# Swapping residues in a minibinder against an Enterococcus DUF4298 protein

The binder covered a mostly helical face of a DUF4298 domain-containing protein from Enterococcus. A strip of valine, leucine and isoleucine side chains ran along that face, with an asparagine in the middle and aromatic and charged residues toward the ends. None of these binders was made or assayed, so every structure and binding effect described here is a computed prediction.

Target sequence: MDLEILNQKRLRLMDIYDELEQIATLEKELAFMETDIDADEPDHAFGLFWEGYRYDARFAFNGVLNKYTDLTKNIILITRIELEKRKSELKSELEKKYGGIEE

Starting binder, 88 residues: SNDDEDEKRNKLLLWLLRLLEHAAKEAPDHPEAVMKLIASVAKVLLPELGEDFEEEIKELLRKIDNGEVSVEEAIEIIRRIVDRARAQ

The binder initially used its first two helices. From helix 1, L12, W15, L19 and A23 met target V64, F61, I75 and I78, respectively, while H22 and E26 reached target E82. Binder H30, in the connecting loop, touched target I81. Helix 2 stretched from target L77, past N74 and L71, to Y68.

## S40A/E48D

Both swaps were in binder helix 2. S40 lay against target L71 and hydrogen-bonded to N74, while E48 only grazed target Y68.

The pair was expected to reduce affinity sharply relative to the starting design. No reliable bound arrangement emerged, so the new contacts were unknown. Alanine lacks serine's hydroxyl, which makes a lost bond to N74 a plausible cause, but the shorter acid at position 48 could also have contributed.

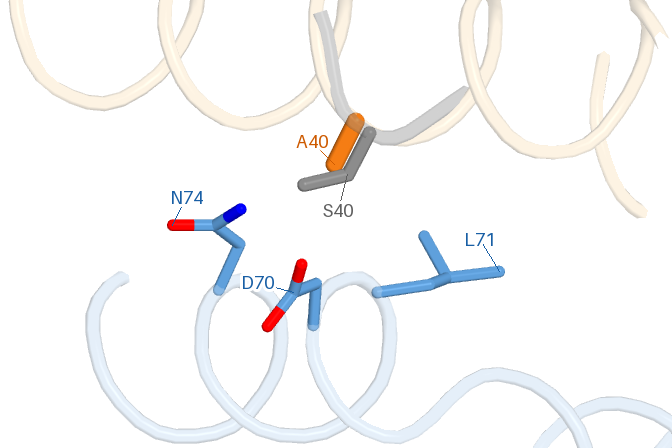
S40A near target D70, L71 and N74, with the old side chain in gray, the new one in orange and target residues in blue. The close-ups each come from a single predicted structure, whose polar contacts are dashed; the text follows the consensus of the predictions, so the two can differ.

## K36R/L37Y

These neighbors sat in the middle of binder helix 2. K36 made a hydrogen bond involving backbone atoms with target N74, and L37 rested against N74 and I75.

The predicted effect was strongly negative, and the variant could not be placed on the target with confidence. Arginine kept the positive charge, whereas tyrosine brought a large, polar-tipped ring into a leucine's space. Crowding at position 37 seemed the likelier problem, although the swaps were not separated.

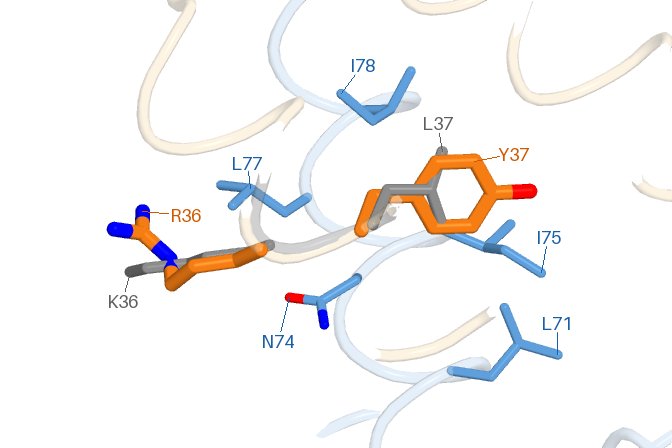
L37Y and K36R, with the variant overlaid on the earlier design's pose, near target L71, N74, I75, L77 and I78.

## P47E

Binder P47, late in helix 2, leaned against the ring of target Y68.

Glutamate here was expected to enhance affinity, and this variant became the best design so far. E47 kept the Y68 contact, and its binder neighbor E48 gained a salt bridge with target K67. Proline cannot donate a backbone hydrogen bond and tends to distort helices, so replacing it may have let E48 settle into a better position. An extra acid near a target lysine could also have helped.

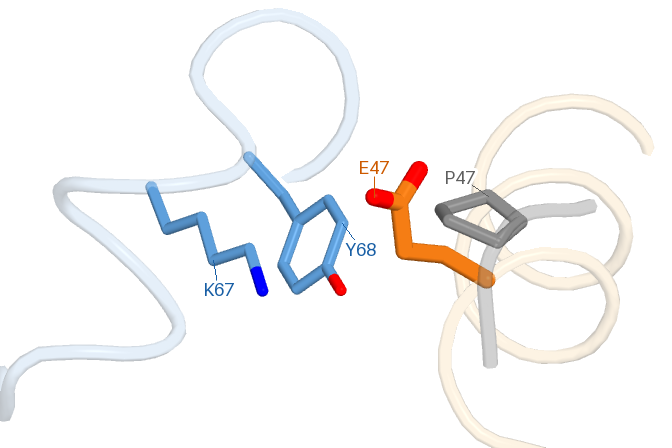
P47E beside target K67 and Y68.

## E59A/Q88R

Binder E59 was in helix 3 and Q88 at the C-terminus. Neither had a lasting contact with the target.

The predicted effect was about neutral, so the P47E design stayed in place. The new residues also remained clear of the target, which probably explained why the shift toward positive charge mattered so little.

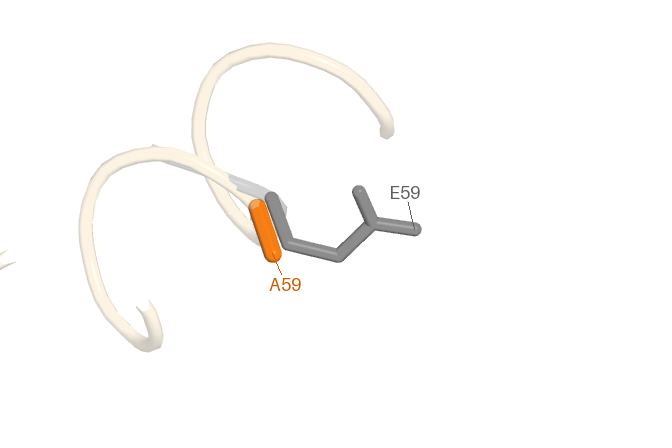
E59A, with no target residue close enough to be drawn.

## A27V/L37F

Binder A27, in the loop after helix 1, brushed target I78 and I81. L37 in helix 2 contacted target N74 and I75.

Enlarging both was expected to hurt, and the swaps were dropped. Yet V27 settled against I81, and F37 reached L71 and I78 as well as N74 and I75. Binder L16 also engaged L71, and E26 gained a backbone-mediated hydrogen bond with target K85, but binder L19 lost I75. The added bulk may have shifted helix 1 out of a better fit, though neither swap could be blamed individually. A wider set of contacts did not guarantee a better prediction.

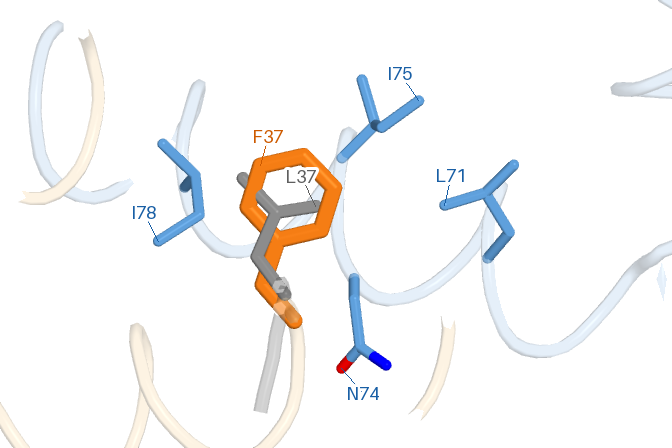
L37F among target L71, N74, I75 and I78.

## E26F

Binder E26, at the end of helix 1, lay against target E82, placing one acid beside another.

Phenylalanine was expected to reduce affinity and was not kept. F26 still touched E82. The swap removed any charge repulsion, but a hydrophobic ring was probably a poor partner for a carboxylate that favors water or hydrogen-bond donors.

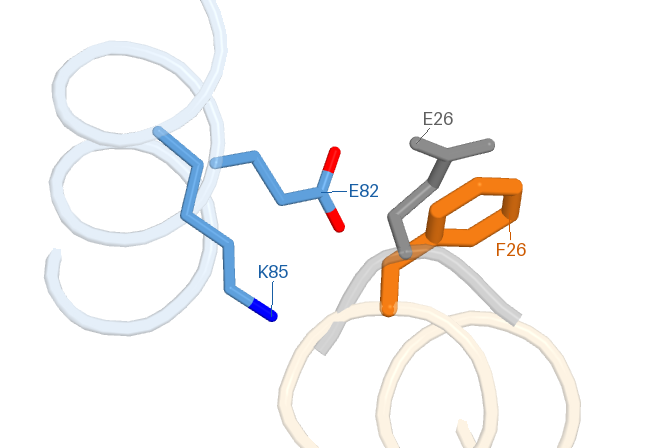
E26F next to target E82 and K85.

## L14E

Binder L14 belonged to helix 1 but had no persistent target contact.

The swap was expected to make little difference, leaving P47E as the best design so far. E14 did not engage the target either, suggesting that this position was exposed enough to accept a charge.

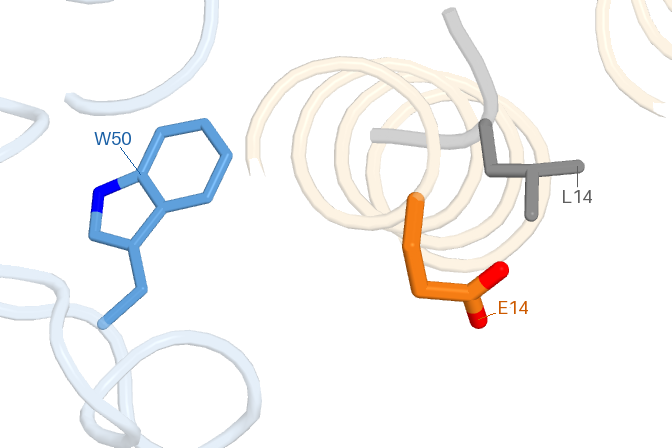
L14E with nearby target W50.

## E26Y/L37E

This variant changed both binding helices: binder E26, which touched target E82, and L37, which sat against target N74 and I75.

Together the swaps were expected to hurt badly, and they yielded no dependable model of the complex. Burying a carboxylate beside I75 would be costly, since it would shed water with no positive partner to compensate. Tyrosine at position 26 may have added the same difficulty as phenylalanine, so the blame could not be assigned to L37E alone.

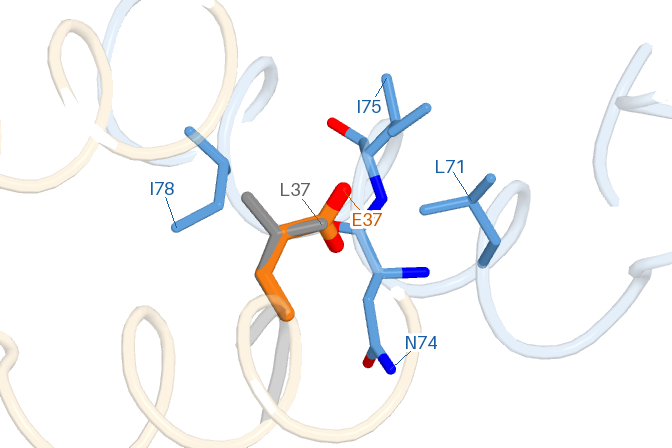
L37E, with the variant overlaid on the earlier design's pose, near target L71, N74, I75 and I78.

## E26N

Here binder E26, the helix 1 neighbor of target E82, was replaced by a shorter, uncharged amide.

Predicted affinity was essentially unchanged, and E26 was retained. N26 maintained the contact with E82. Together with E26F, this suggested that a modestly sized polar side chain mattered more here than the presence or absence of a charge.

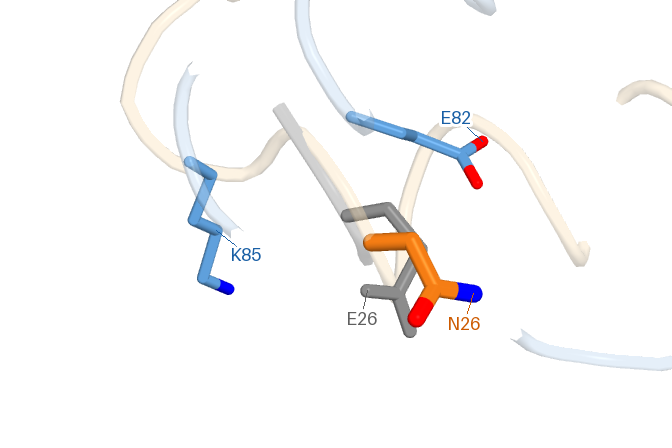
E26N next to target E82 and K85.

## L16V/A23I

Both positions were in binder helix 1. L16 made only glancing contact with target L71, while A23 fitted against target I78.

A large reduction in affinity was expected, and the binding geometry was too uncertain to read contacts from. Isoleucine may have been too big for the space beside I78. However, shortening L16 could have disturbed the binder's own packing, and both new residues were beta-branched, a shape less favorable in helices.

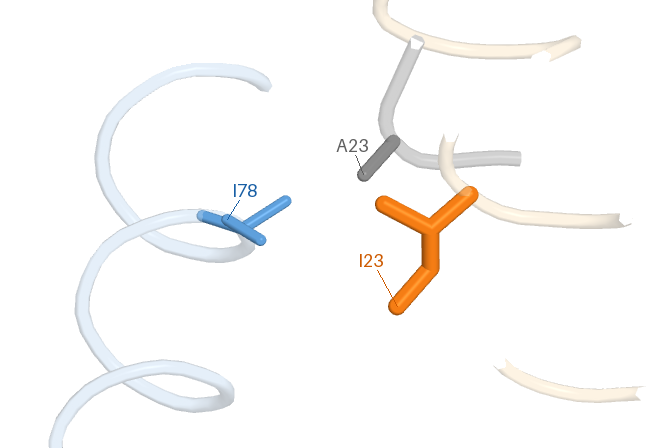
A23I beside target I78.

## R18N/A23G

Binder R18 in helix 1 had no stable target partner. A23, farther along that helix, was in contact with target I78.

The predicted effect was positive, and this pair joined P47E in the best design so far. N18 made no steady contact and G23 only skimmed I78, so the gains appeared elsewhere. Binder W15 hydrogen-bonded to the backbone of target A57, and both W15 and L19 came to rest against target R58. Binder H22 lost its close packing with E82 but kept the hydrogen bond.

Removing the methyl at position 23 may have let helix 1 reseat, while removing R18 may have eased the approach of the like-charged target R58. Neither swap was tested alone.

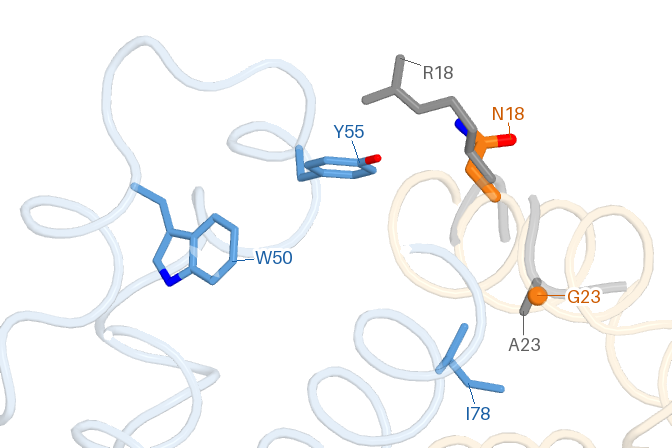
R18N and A23G with target W50, Y55 and I78.

## E26F

Phenylalanine was now tried in the P47E/R18N/A23G design, where binder E26 still pressed against the like-charged target E82.

This time the swap was expected to reduce affinity greatly, and it was discarded. F26 touched target W50 as well as E82, but W15 lost its bond to A57, and both W15 and L19 left R58. The ring may have drawn the target's W50 region into a different arrangement, at the expense of more useful contacts.

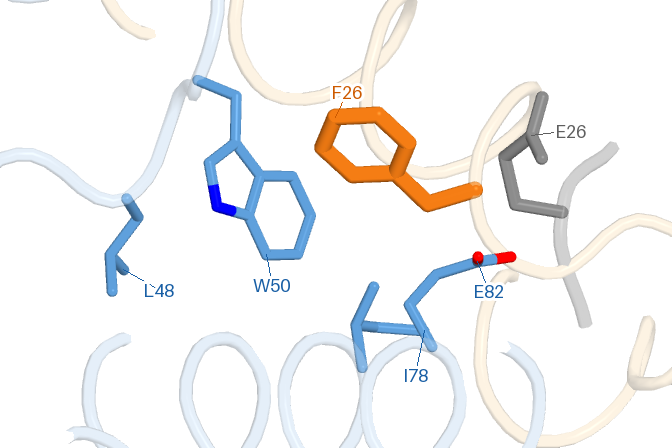
E26F among target L48, W50, I78 and E82.

## K8E

Binder K8, early in helix 1, made no sustained contact with the target.

The charge reversal was expected to hurt and was not carried forward. E8 had no target partner either, so contacts did not explain the result. One possibility was repulsion within the binder's already acidic N-terminal stretch.

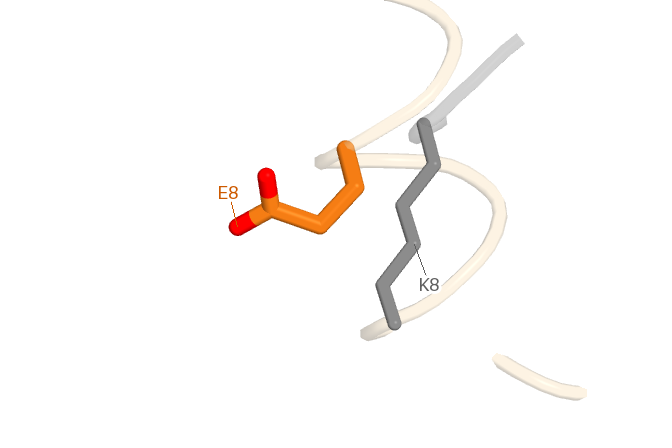
K8E, with no target residue close enough to be drawn.

## E26F/R62K

This variant combined a ring at binder E26, beside target E82, with a conservative swap in helix 3, where R62 had no regular target contact.

The predicted effect was markedly negative. F26 only grazed E82, K62 stayed off the interface, and the contacts of W15 and L19 with the A57–R58 patch disappeared again. Since E26F alone had done similar damage to the same design, it was the probable cause, and R62K offered no evident rescue.

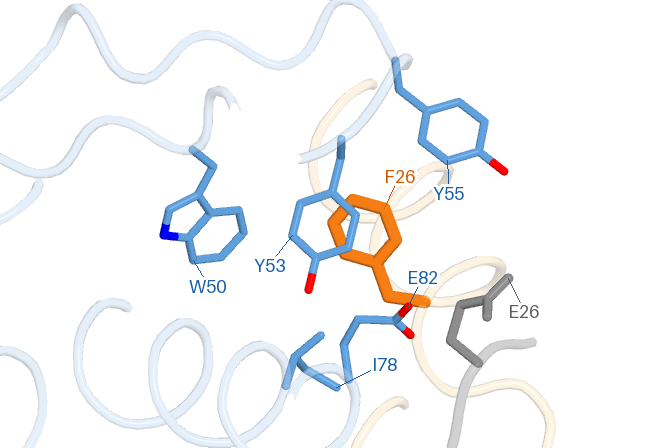
E26F with target W50, Y53, Y55, I78 and E82.

## E76R

Binder E76 sat in helix 4, without any steady contact with the target.

Arginine was expected to reduce affinity, so the best design so far was unchanged. R76 also stayed out of the interface, leaving no contact-based explanation. Because K8E had moved the charge in the opposite direction and was also unfavorable, net charge alone seemed unlikely to account for both.

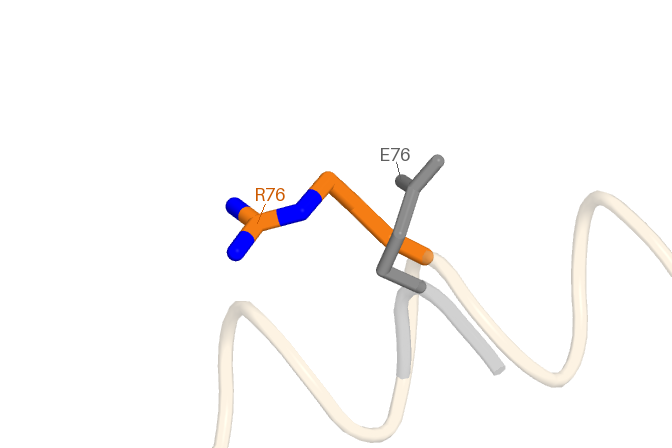
E76R, with no target residue close enough to be drawn.

## H22Y

Binder H22 in helix 1 hydrogen-bonded to both R58 and E82 of the target.

Tyrosine was expected to hurt and was not adopted. Y22 kept a hydrogen bond to E82 and lay against target W50 and I78, while binder L19 also met W50. However, position 22 no longer bonded to R58, and W15 and L19 lost their hold on the A57–R58 patch. Histidine's compact ring, able to donate and accept hydrogen bonds, probably linked the two charged residues better.

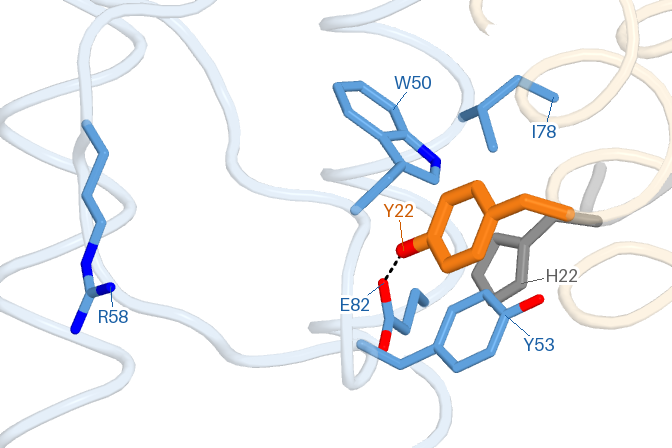
H22Y among target W50, Y53, R58, I78 and E82.

## The resulting design and the target's preferences

The best design overall carried R18N/A23G/P47E. It had a confidently modelled interface and was expected to bind far better than the starting design.

Final binder: SNDDEDEKRNKLLLWLLNLLEHGAKEAPDHPEAVMKLIASVAKVLLEELGEDFEEEIKELLRKIDNGEVSVEEAIEIIRRIVDRARAQ

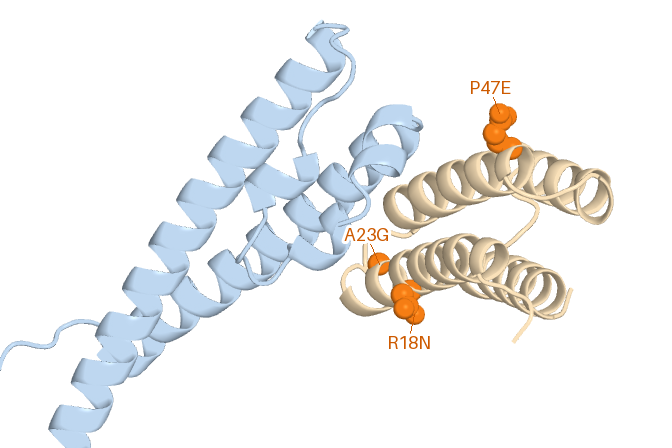
The whole final complex, with the target in pale blue, the binder in pale orange and side chains that differ from the start as orange spheres.

The predictions favored a closely fitted hydrophobic center. Binder L12 covered target V64, L19 and L37 shared I75, A33 met L77, and V44 lay over Y68 and L71. Binder S40 and K36 supplied hydrogen bonds to target N74. Leucine looked the safest choice at position 37 and a very small residue at position 23, though the evidence for both, as for S40, came from paired swaps.

Around that center, the models favored polar partners. Glutamates at binder positions 47 and 48 suited target K67 and Y68, histidine at 22 bridged R58 and E82, and position 26 accepted glutamate or asparagine. Binder W15 combined a large surface against R58, F61 and I75 with a hydrogen bond to the A57 backbone.

The predictions argued against larger aromatic rings at positions 22 and 26, where new contacts with target W50 coincided with loss of the A57–R58 patch. They also counseled against extra bulk or buried charge along the hydrophobic strip, and against assuming that charge reversals away from the interface, such as K8E and E76R, would be harmless.